The starting design is a nanobody directed at an SLH domain-containing protein from Beutenbergiaceae. All structures and binding effects described here are computed, not measured.

Target sequence: MPDGTRQFRPLEPINRDAMAAFLYRLADVEDYVPAAPMPFADVAPGAQFATEIAWVAEVGISTGWVGNDGTVIFRPVTPIARDAIAAFLSRYDALD

Starting design: EVQLVESGGGLVQAGGSLRLSCVASGIDVAIYTLAWYRQPPGNERDWVATILLRATYYADSVKGRFTVSRDNAKNTLYLQMNSLEPEDTATYYCWDRNNKIWGQGTLVTVSS

Backbone model:
Amino acid sequence: MPDGTRQFRPLEPINRDAMAAFLYRLADVEDYVPAAPMPFADVAPGAQFATEIAWVAEVGISTGWVGNDGTVIFRPVTPIARDAIAAFLSRYDALD
Amino acid sequence: EVQLVESGGGLVQAGGSLRLSCVASGIDVAIYTLAWYRQPPGNERDWVATILLRATYYADSVKGRFTVSRDNAKNTLYLQMNSLEPEDTATYYCWDRNNKIWGQGTLVTVSS
Repeated sequence: MPDGTRQFRPLEPINRDAMAAFLYRLADVEDYVPAAPMPFADVAPGAQFATEIAWVAEVGISTGWVGNDGTVIFRPVTPIARDAIAAFLSRYDALD
Repeated sequence: EVQLVESGGGLVQAGGSLRLSCVASGIDVAIYTLAWYRQPPGNERDWVATILLRATYYADSVKGRFTVSRDNAKNTLYLQMNSLEPEDTATYYCWDRNNKIWGQGTLVTVSS
């Protein structure tokens, strides 16, 4: 709908997994096969967007949170905060 | 078969430094999630540091003093320990999260 030159409209909340999928598609990634098992404890191998989540970790866009026991999680079904969006985009732009 | 072999432990004075090594086989250190844990005498095993692709994470008690790194050509994970304190005395273990494999451990003793 709105042309991008006239006004801004609030976007629907996007979960962190969907943001990973968006950046994966935007980067036009081809032939990616995750090199290692999923690093995040809260992302099952068959979960929605698991490949894209693995990709954003591998390229350094998002690395998750670490708990007191050393477990790292991604929080895939959490709405992405505005500052996290800016961080993801900044790291995406830093890719070769 | 996955194997992790730690080395580099020893006796060191408080304030000193040591570098631990964990030589891996059966996995690629460059891309696997690996971690250091330690078990002080008579206590439970505590998390120390994790390396995950391009990121490193540290327990609060070692932040700023310990650095985890790797040498991909040698398939080796390192833990550089600086400003050692007697409370750092423990057996240090390398851990492969995905295969749930522990190394044998290497003892670090920090004297006051």

Residues are numbered sequentially along each chain, not by an antibody scheme. The binder's Ile31 and Tyr32 (CDR1) and Arg97 and Asn98 (CDR3) meet a target loop running from Ala35 to Met38. In CDR2, Leu53 and Arg54 lie against the target helix bearing Ala57, Glu58 and Val59, while Leu52, Ala55 and Tyr57 together cover the target's Pro39, Thr63, Val66 and Val72. The framework also takes part: Tyr37 hydrogen-bonds to the backbone of target Asp69, and Trp47 rests on target Val66, Asp69 and Gly70. Each trial modifies, and is compared with, the best design so far, called the incumbent.

## Trial 1: Ile31Leu

Ile31Leu alters a CDR1 residue that lies against the target's Ala35 and Ala36. The predicted outcome is a binder on par with the incumbent, which stays. Leucine touches both alanines too, suggesting that this small nonpolar patch is indifferent to where the side chain branches.

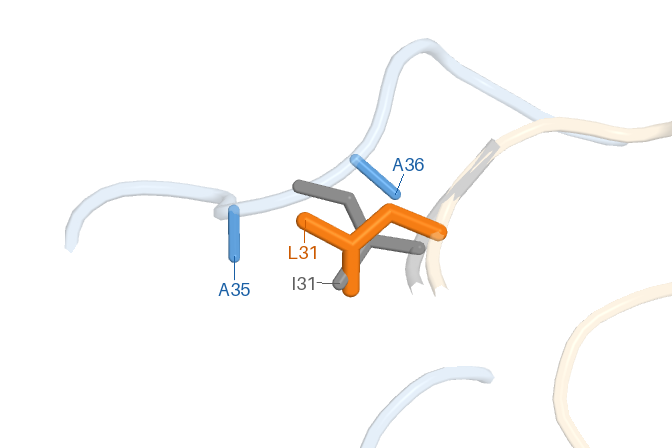
Ile31Leu beside target Ala35 and Ala36, with the old side chain gray, the new one orange and target residues blue. Throughout, dashed lines are the polar contacts of just the one model drawn; some don't hold up in repeat predictions, and the text doesn't count them.

## Trial 2: Leu52Asp

The binder's Leu52, in CDR2, spans target Pro39 and Val72. Leu52Asp likely makes the binder looser than the incumbent and is not kept. Aspartate reaches only Pro39, and although binder Arg54 gains contact with target Glu58, the binder's Ile31 and Leu53 lose target Ala35 and Ala57, respectively. A carboxylate probably pays to shed water here, with no compensating partner among these nonpolar side chains.

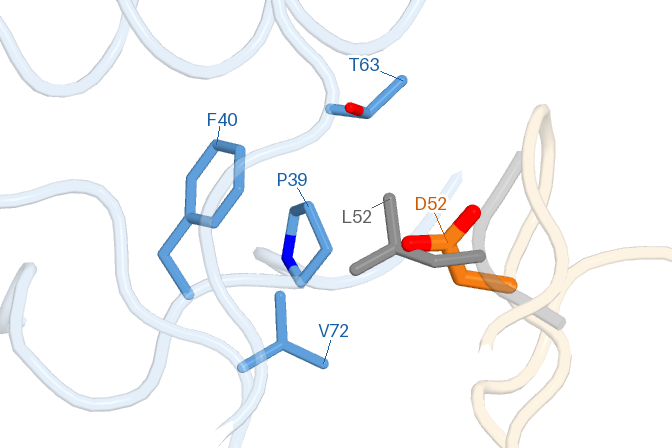
Leu52Asp with target Pro39, Phe40, Thr63 and Val72.

## Trial 3: Leu53Lys and Ala55Asn

Consider Leu53Lys and Ala55Asn, which replace CDR2 residues resting, respectively, on target Ala57 and Glu58 and on target Thr63. Together they are predicted to hurt binding severely, and both are dropped. The variant cannot be placed reliably on the target. Lysine might seem a natural partner for Glu58, but nothing here supports such a pairing, and the two effects cannot be separated.

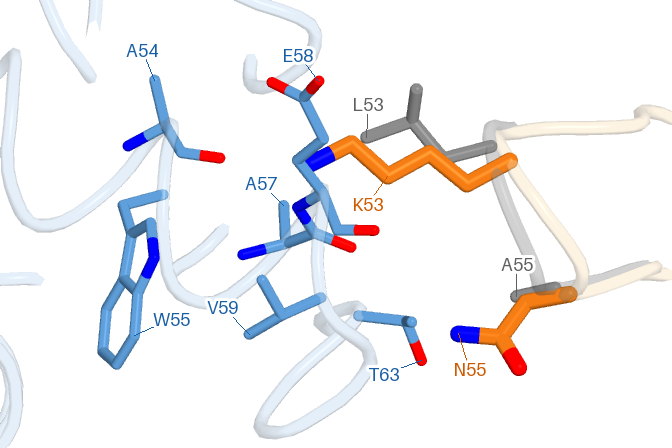
Leu53Lys and Ala55Asn laid onto the earlier design's pose, with target Ala54, Trp55, Ala57, Glu58, Val59 and Thr63.

## Trial 4: Ile31Val

Ile31Val removes one carbon from the binder side chain covering target Ala35 and Ala36. The change likely leaves complex formation about the same, so isoleucine remains. Valine still reaches both alanines, and the extra carbon appears dispensable.

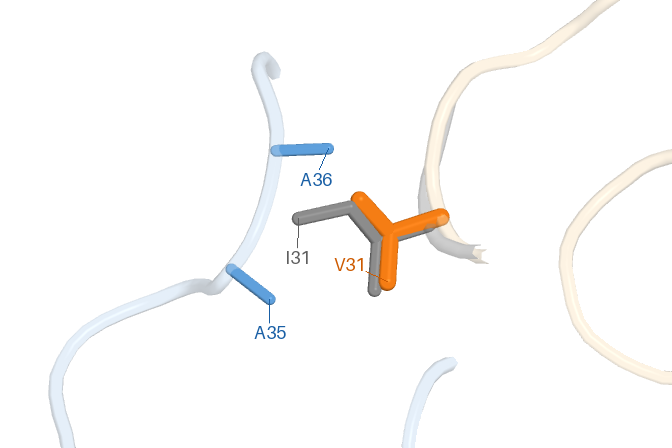
Ile31Val with target Ala35 and Ala36.

## Trial 5: Tyr32Leu and Tyr57Phe

Tyr32Leu replaces a binder ring lying on target Ala36 and Pro37. Tyr57Phe removes the hydroxyl from a residue that hydrogen-bonds to the backbone and side chain of target Thr63 and packs against Thr63, Val66 and Val72. The predicted result is a looser binder, and the incumbent stands. No dependable pose emerges. Lost ring packing at one site or lost hydrogen bonding at the other could be responsible.

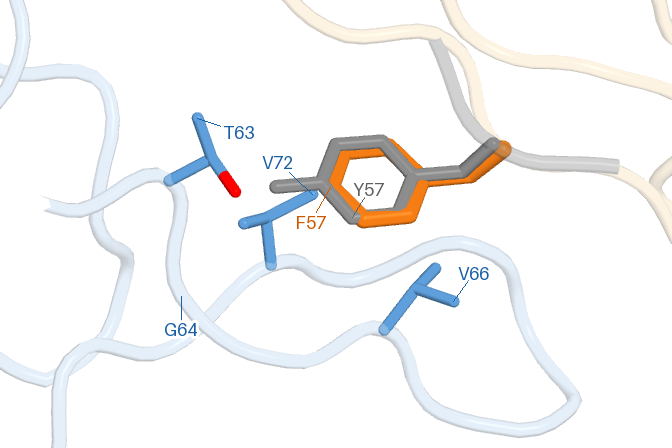
Tyr57Phe with target Thr63, Gly64, Val66 and Val72.

## Trial 6: Tyr57Leu

Tyr57Leu alone replaces the binder tyrosine that bonds to target Thr63 and covers Val66 and Val72. Relative to the incumbent, it likely loosens the binder and is set aside. Leucine retains only Val66. Elsewhere, binder Arg54 gains target Glu58 and binder Arg97 bonds to the target's Pro39 backbone, but the binder's Ile31, Leu52 and Leu53 each lose a contact. Hydrophobicity seems insufficient without tyrosine's reach and hydroxyl.

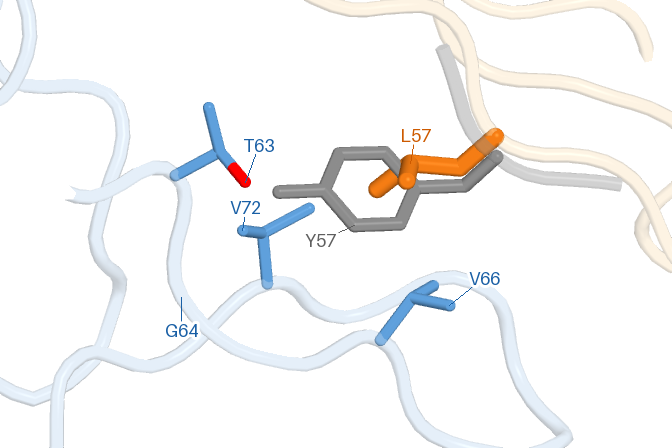
Tyr57Leu with target Thr63, Gly64, Val66 and Val72.

## Trial 7: Ile31Tyr and Thr33Ile

Ile31Tyr and Thr33Ile enlarge two CDR1 residues, the first seated on target Ala35 and Ala36, the second only grazing target Pro39. The pair is expected to hurt binding greatly and is discarded. The variant's position on the target is uncertain. Crowding against the loop is plausible, although it cannot be assigned to either change.

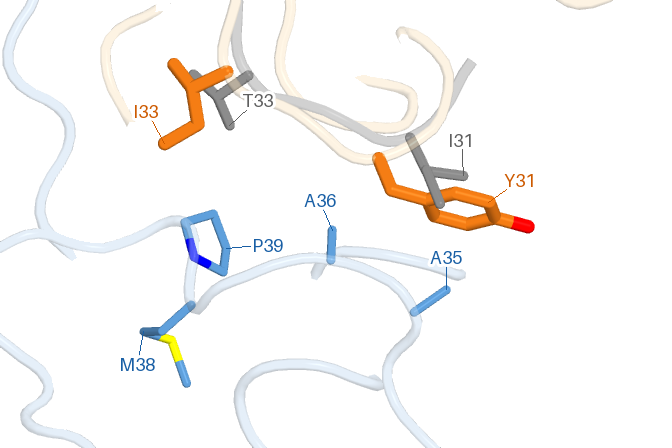
Ile31Tyr and Thr33Ile with target Ala35, Ala36, Met38 and Pro39.

## Trial 8: Thr33Val

Thr33Val exchanges a hydroxyl for a methyl group where the binder just brushes target Pro39. It likely disfavors complex formation, so threonine stays. Valine does pack against Pro39, so the contacts do not explain the result. The hydroxyl may serve the binder's own loop or remain usefully solvated.

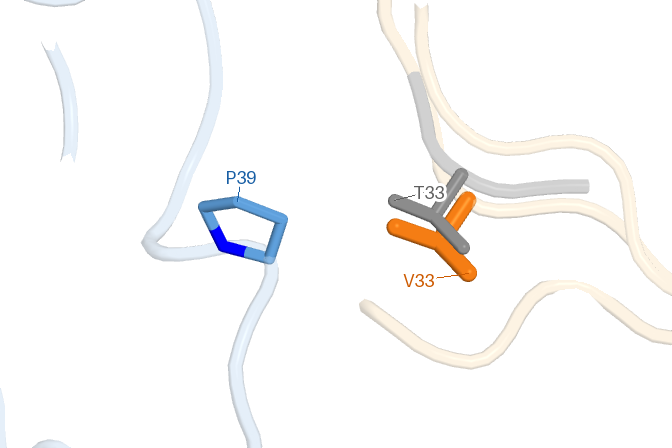
Thr33Val with target Pro39.

## Trial 9: Leu53Asp

Leu53Asp changes the CDR2 residue lying against target Ala57 and Glu58. The predicted outcome is a far looser binder, and the incumbent is retained. No trustworthy pose is found, but placing a carboxylate beside Glu58 could bring repulsion as well as a cost in lost hydration.

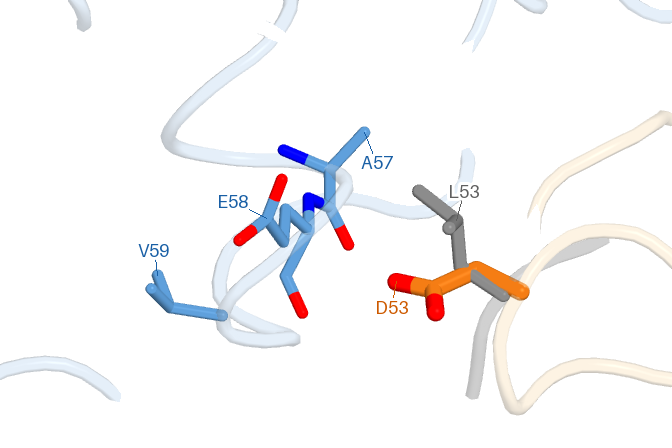
Leu53Asp with target Ala57, Glu58 and Val59.

## Trial 10: Tyr32Asp and Tyr57Phe

Tyr32Asp puts a charge where the binder covers target Ala36 and Pro37, while Tyr57Phe removes the hydroxyl from the residue bonded to target Thr63. Together they likely make the binder much looser, and neither is kept. The binding geometry is unresolved. Since Tyr32Leu with the same partner change costs less, aspartate probably suits this nonpolar patch less well than leucine.

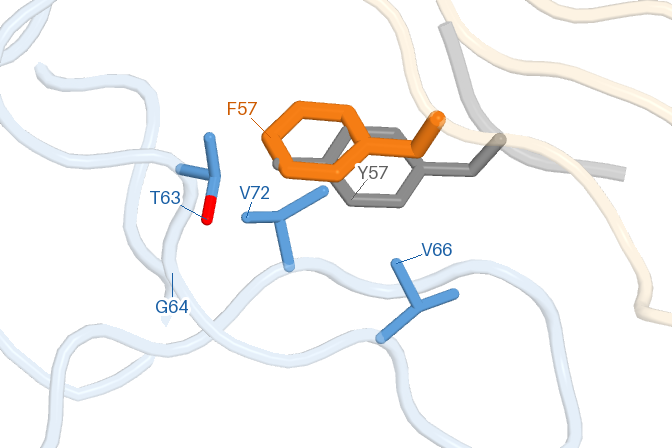
Tyr57Phe with target Thr63, Gly64, Val66 and Val72.

## Trial 11: Ile31Asn and Leu53Pro

Take next Ile31Asn, at the binder's contact with target Ala35 and Ala36, together with Leu53Pro, at its contact with target Ala57 and Glu58. The pair is predicted to help binding, and this variant becomes the incumbent.

Asn31 touches only Ala35, and Pro53 has no persistent contact with the target. The gains lie elsewhere in CDR2: Thr50 and Tyr57 form hydrogen bonds to the backbones of target Gly70 and Gly64, respectively, and Arg54 meets target Gly60. Proline restricts backbone motion and may hold the loop in a shape that seats its neighbors better, although this trial cannot divide the credit.

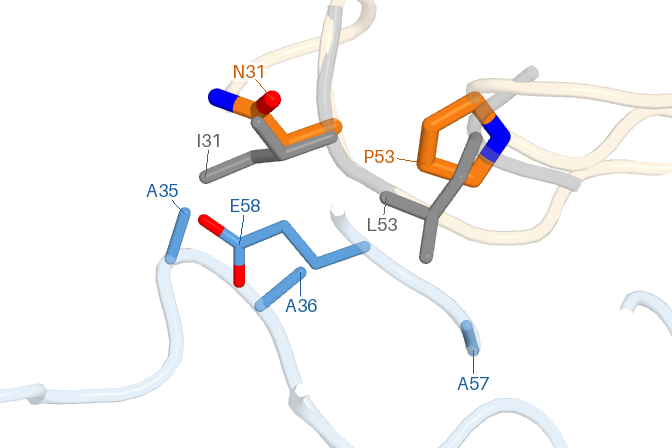
Ile31Asn and Leu53Pro with target Ala35, Ala36, Ala57 and Glu58.

## Trial 12: Arg54Tyr

The binder's Arg54 hydrogen-bonds to the backbone of target Glu58 and lies along Val59 and Gly60. Arg54Tyr likely disfavors complex formation and is not adopted. Tyrosine preserves the bond and touches Ala57, Glu58 and Gly60, but loses Val59. Arginine's flexible reach and positive charge may better suit the end of this helix, where backbone carbonyls and an acidic side chain are available.

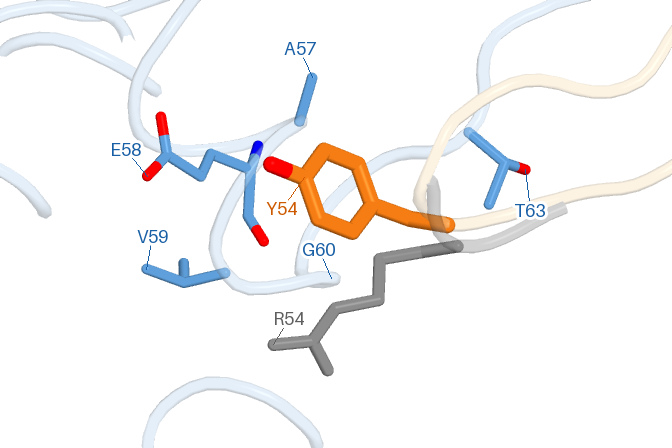
Arg54Tyr with target Ala57, Glu58, Val59, Gly60 and Thr63.

## Trial 13: Arg97Tyr

Arg97Tyr changes a CDR3 residue that, in the incumbent, hydrogen-bonds to the backbone of target Met38 and touches Ala41. The predicted result is a tighter binder, which becomes the new incumbent. Tyrosine keeps the Ala41 contact and gives up the hydrogen bond, so the contacts alone do not account for the gain. A ring may cover this nonpolar spot at less cost than a flexible, charged chain.

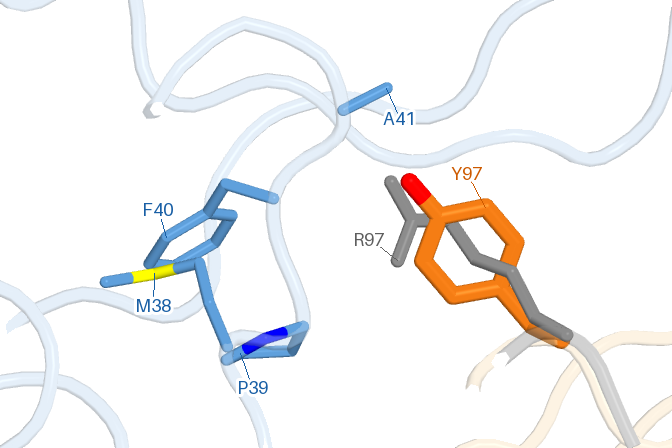
Arg97Tyr with target Met38, Pro39, Phe40 and Ala41.

## Trial 14: Arg54Ser

Arg54Ser shortens the binder residue that bonds to the target's Glu58 backbone and rests on Val59 and Gly60. It likely makes the binder looser than the incumbent, so arginine stays. Serine keeps the hydrogen bond but loses both packing contacts. As with tyrosine, that bond alone seems insufficient, pointing to arginine's charge or its contact with Val59.

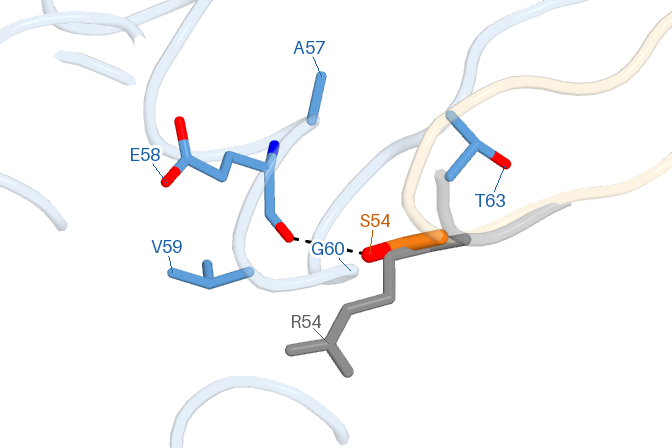
Arg54Ser with target Ala57, Glu58, Val59, Gly60 and Thr63.

## Trial 15: Asn31Leu

Consider Asn31Leu, where the binder's asparagine touches only target Ala35. The change is expected to help binding and is carried forward. Leucine covers both Ala35 and Ala36, while binder Tyr32 gives up Ala36. A nonpolar side chain probably matches these methyl groups better than an amide. Because leucine and isoleucine were earlier comparable, this also suggests, indirectly, that proline supplied the gain in trial 11.

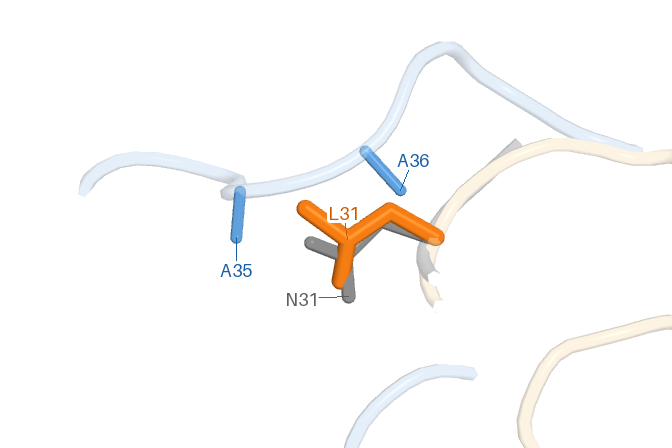
Asn31Leu with target Ala35 and Ala36.

## Trial 16: Tyr32Arg

The binder's Tyr32 now rests only on target Pro37. Tyr32Arg likely disfavors complex formation, and the incumbent is unchanged. Arginine also touches Pro37, so the difference may lie in the quality of the contact: aromatic rings stack well on proline, whereas a flexible, charged chain offers a less suitable surface.

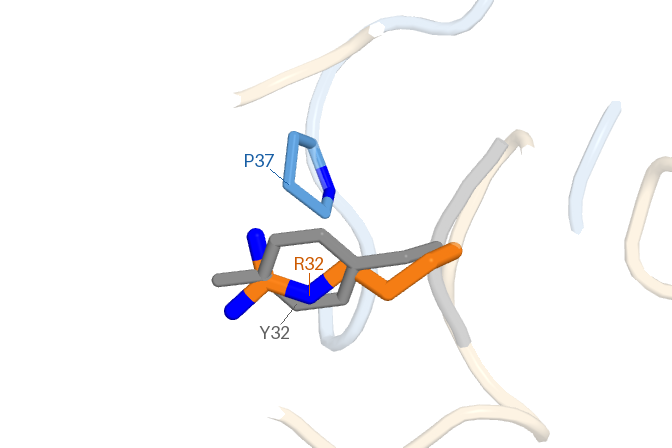
Tyr32Arg with target Pro37.

## Trial 17: Leu31Ala

Leu31Ala trims the binder side chain covering target Ala35 and Ala36 to a methyl group. The predicted outcome is a looser binder, so leucine is retained. Alanine reaches only Ala35. Binder Tyr32 regains Ala36 and binder Tyr97 meets target Thr71, but these apparently fail to compensate. Position 31 seems to need enough nonpolar bulk to span both alanines.

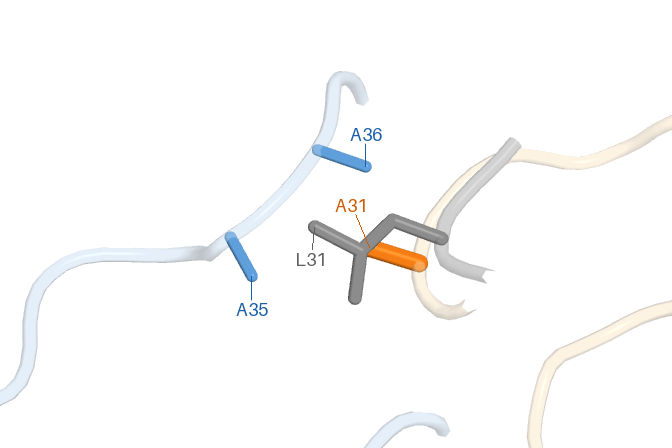
Leu31Ala with target Ala35 and Ala36.

## Trial 18: Arg54Tyr and Tyr97Glu

Arg54Tyr replaces the binder's contact with target Glu58, Val59 and Gly60, and Tyr97Glu replaces its contact with target Ala41. The pair likely loosens the binder relative to the incumbent and is dropped. Tyr54 lies on Ala57 and Glu58 without the backbone hydrogen bond, while Glu97 leaves Ala41 and only skims target Thr71. Arg54Tyr was already unfavorable alone, so glutamate's share is uncertain.

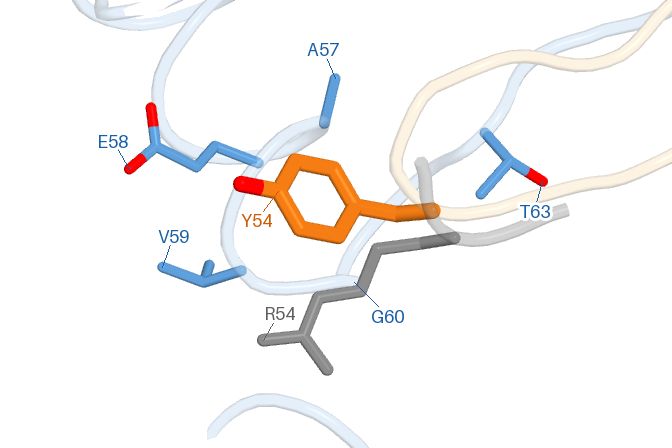
Arg54Tyr with target Ala57, Glu58, Val59, Gly60 and Thr63.

## Trial 19: Tyr57Asn

Tyr57Asn replaces a binder residue that now bonds to the backbones of target Thr63 and Gly64 and to the Thr63 side chain, while covering Val66 and Val72. It is predicted to hurt binding and is not kept. Asparagine retains only Val66. Binder Leu31 loses both target alanines, and binder Thr50 trades its bond to target Gly70 for contact with Val66; the binder's Tyr32 and Trp47 pick up target Ala36 and Asn68, respectively. Like leucine, asparagine appears too short to do tyrosine's work.

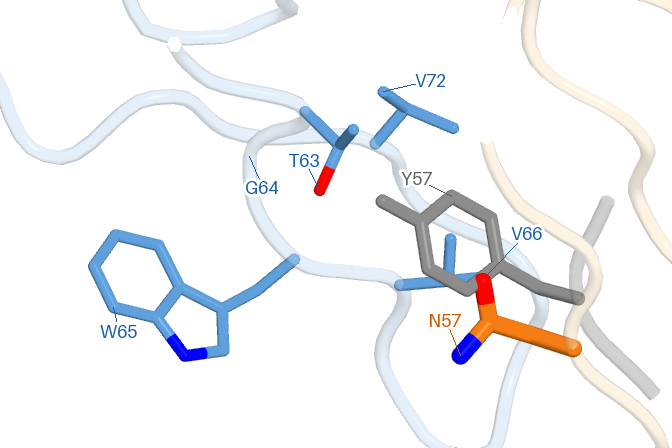
Tyr57Asn with target Thr63, Gly64, Trp65, Val66 and Val72.

## The resulting design and the target's preferences

The best design is the incumbent from trial 15, which differs from the start by Ile31Leu, Leu53Pro and Arg97Tyr. It is predicted to bind far better than the starting design, and its modelled interface is moderately confident.

Final design: EVQLVESGGGLVQAGGSLRLSCVASGIDVALYTLAWYRQPPGNERDWVATILPRATYYADSVKGRFTVSRDNAKNTLYLQMNSLEPEDTATYYCWDYNNKIWGQGTLVTVSS

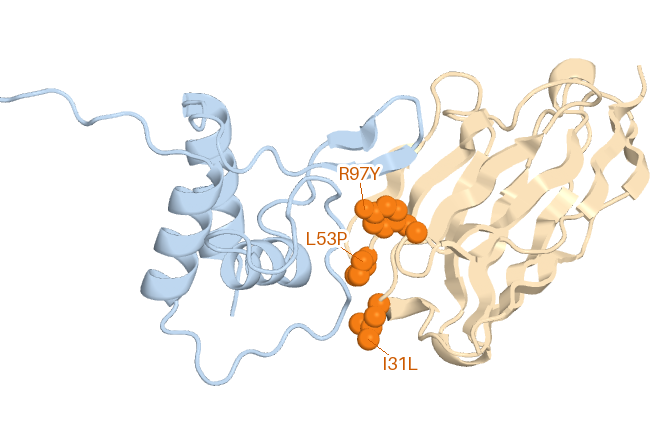
The whole final complex, with the target pale blue, the binder pale orange and side chains that differ from the start as orange spheres.

The predictions favor a binder that combines nonpolar packing with hydrogen bonds to the target's backbone, chiefly through CDR2. Tyrosine at binder position 57 supplies both, bonding to target Thr63 and Gly64 while covering Val66 and Val72. Arginine is preferred at 54, against the helix end, and leucine at 52, between target Pro39 and Val72. Proline at 53 appears useful for loop shape. The binder's Tyr37, Trp47, Thr50 and Asn98 also contribute contacts, but were never varied.

Along the target loop from Ala35 to Ala41, the predictions favor a medium aliphatic side chain at binder position 31, tyrosine at 32 and 97, and threonine over valine at 33. They argue against aspartate at 52 or 53, charge at 32, tyrosine or serine at 54, short side chains at 57, and alanine or asparagine at 31. Throughout, matching side-chain shape and polarity to the local surface appears to matter more than simply adding a contact.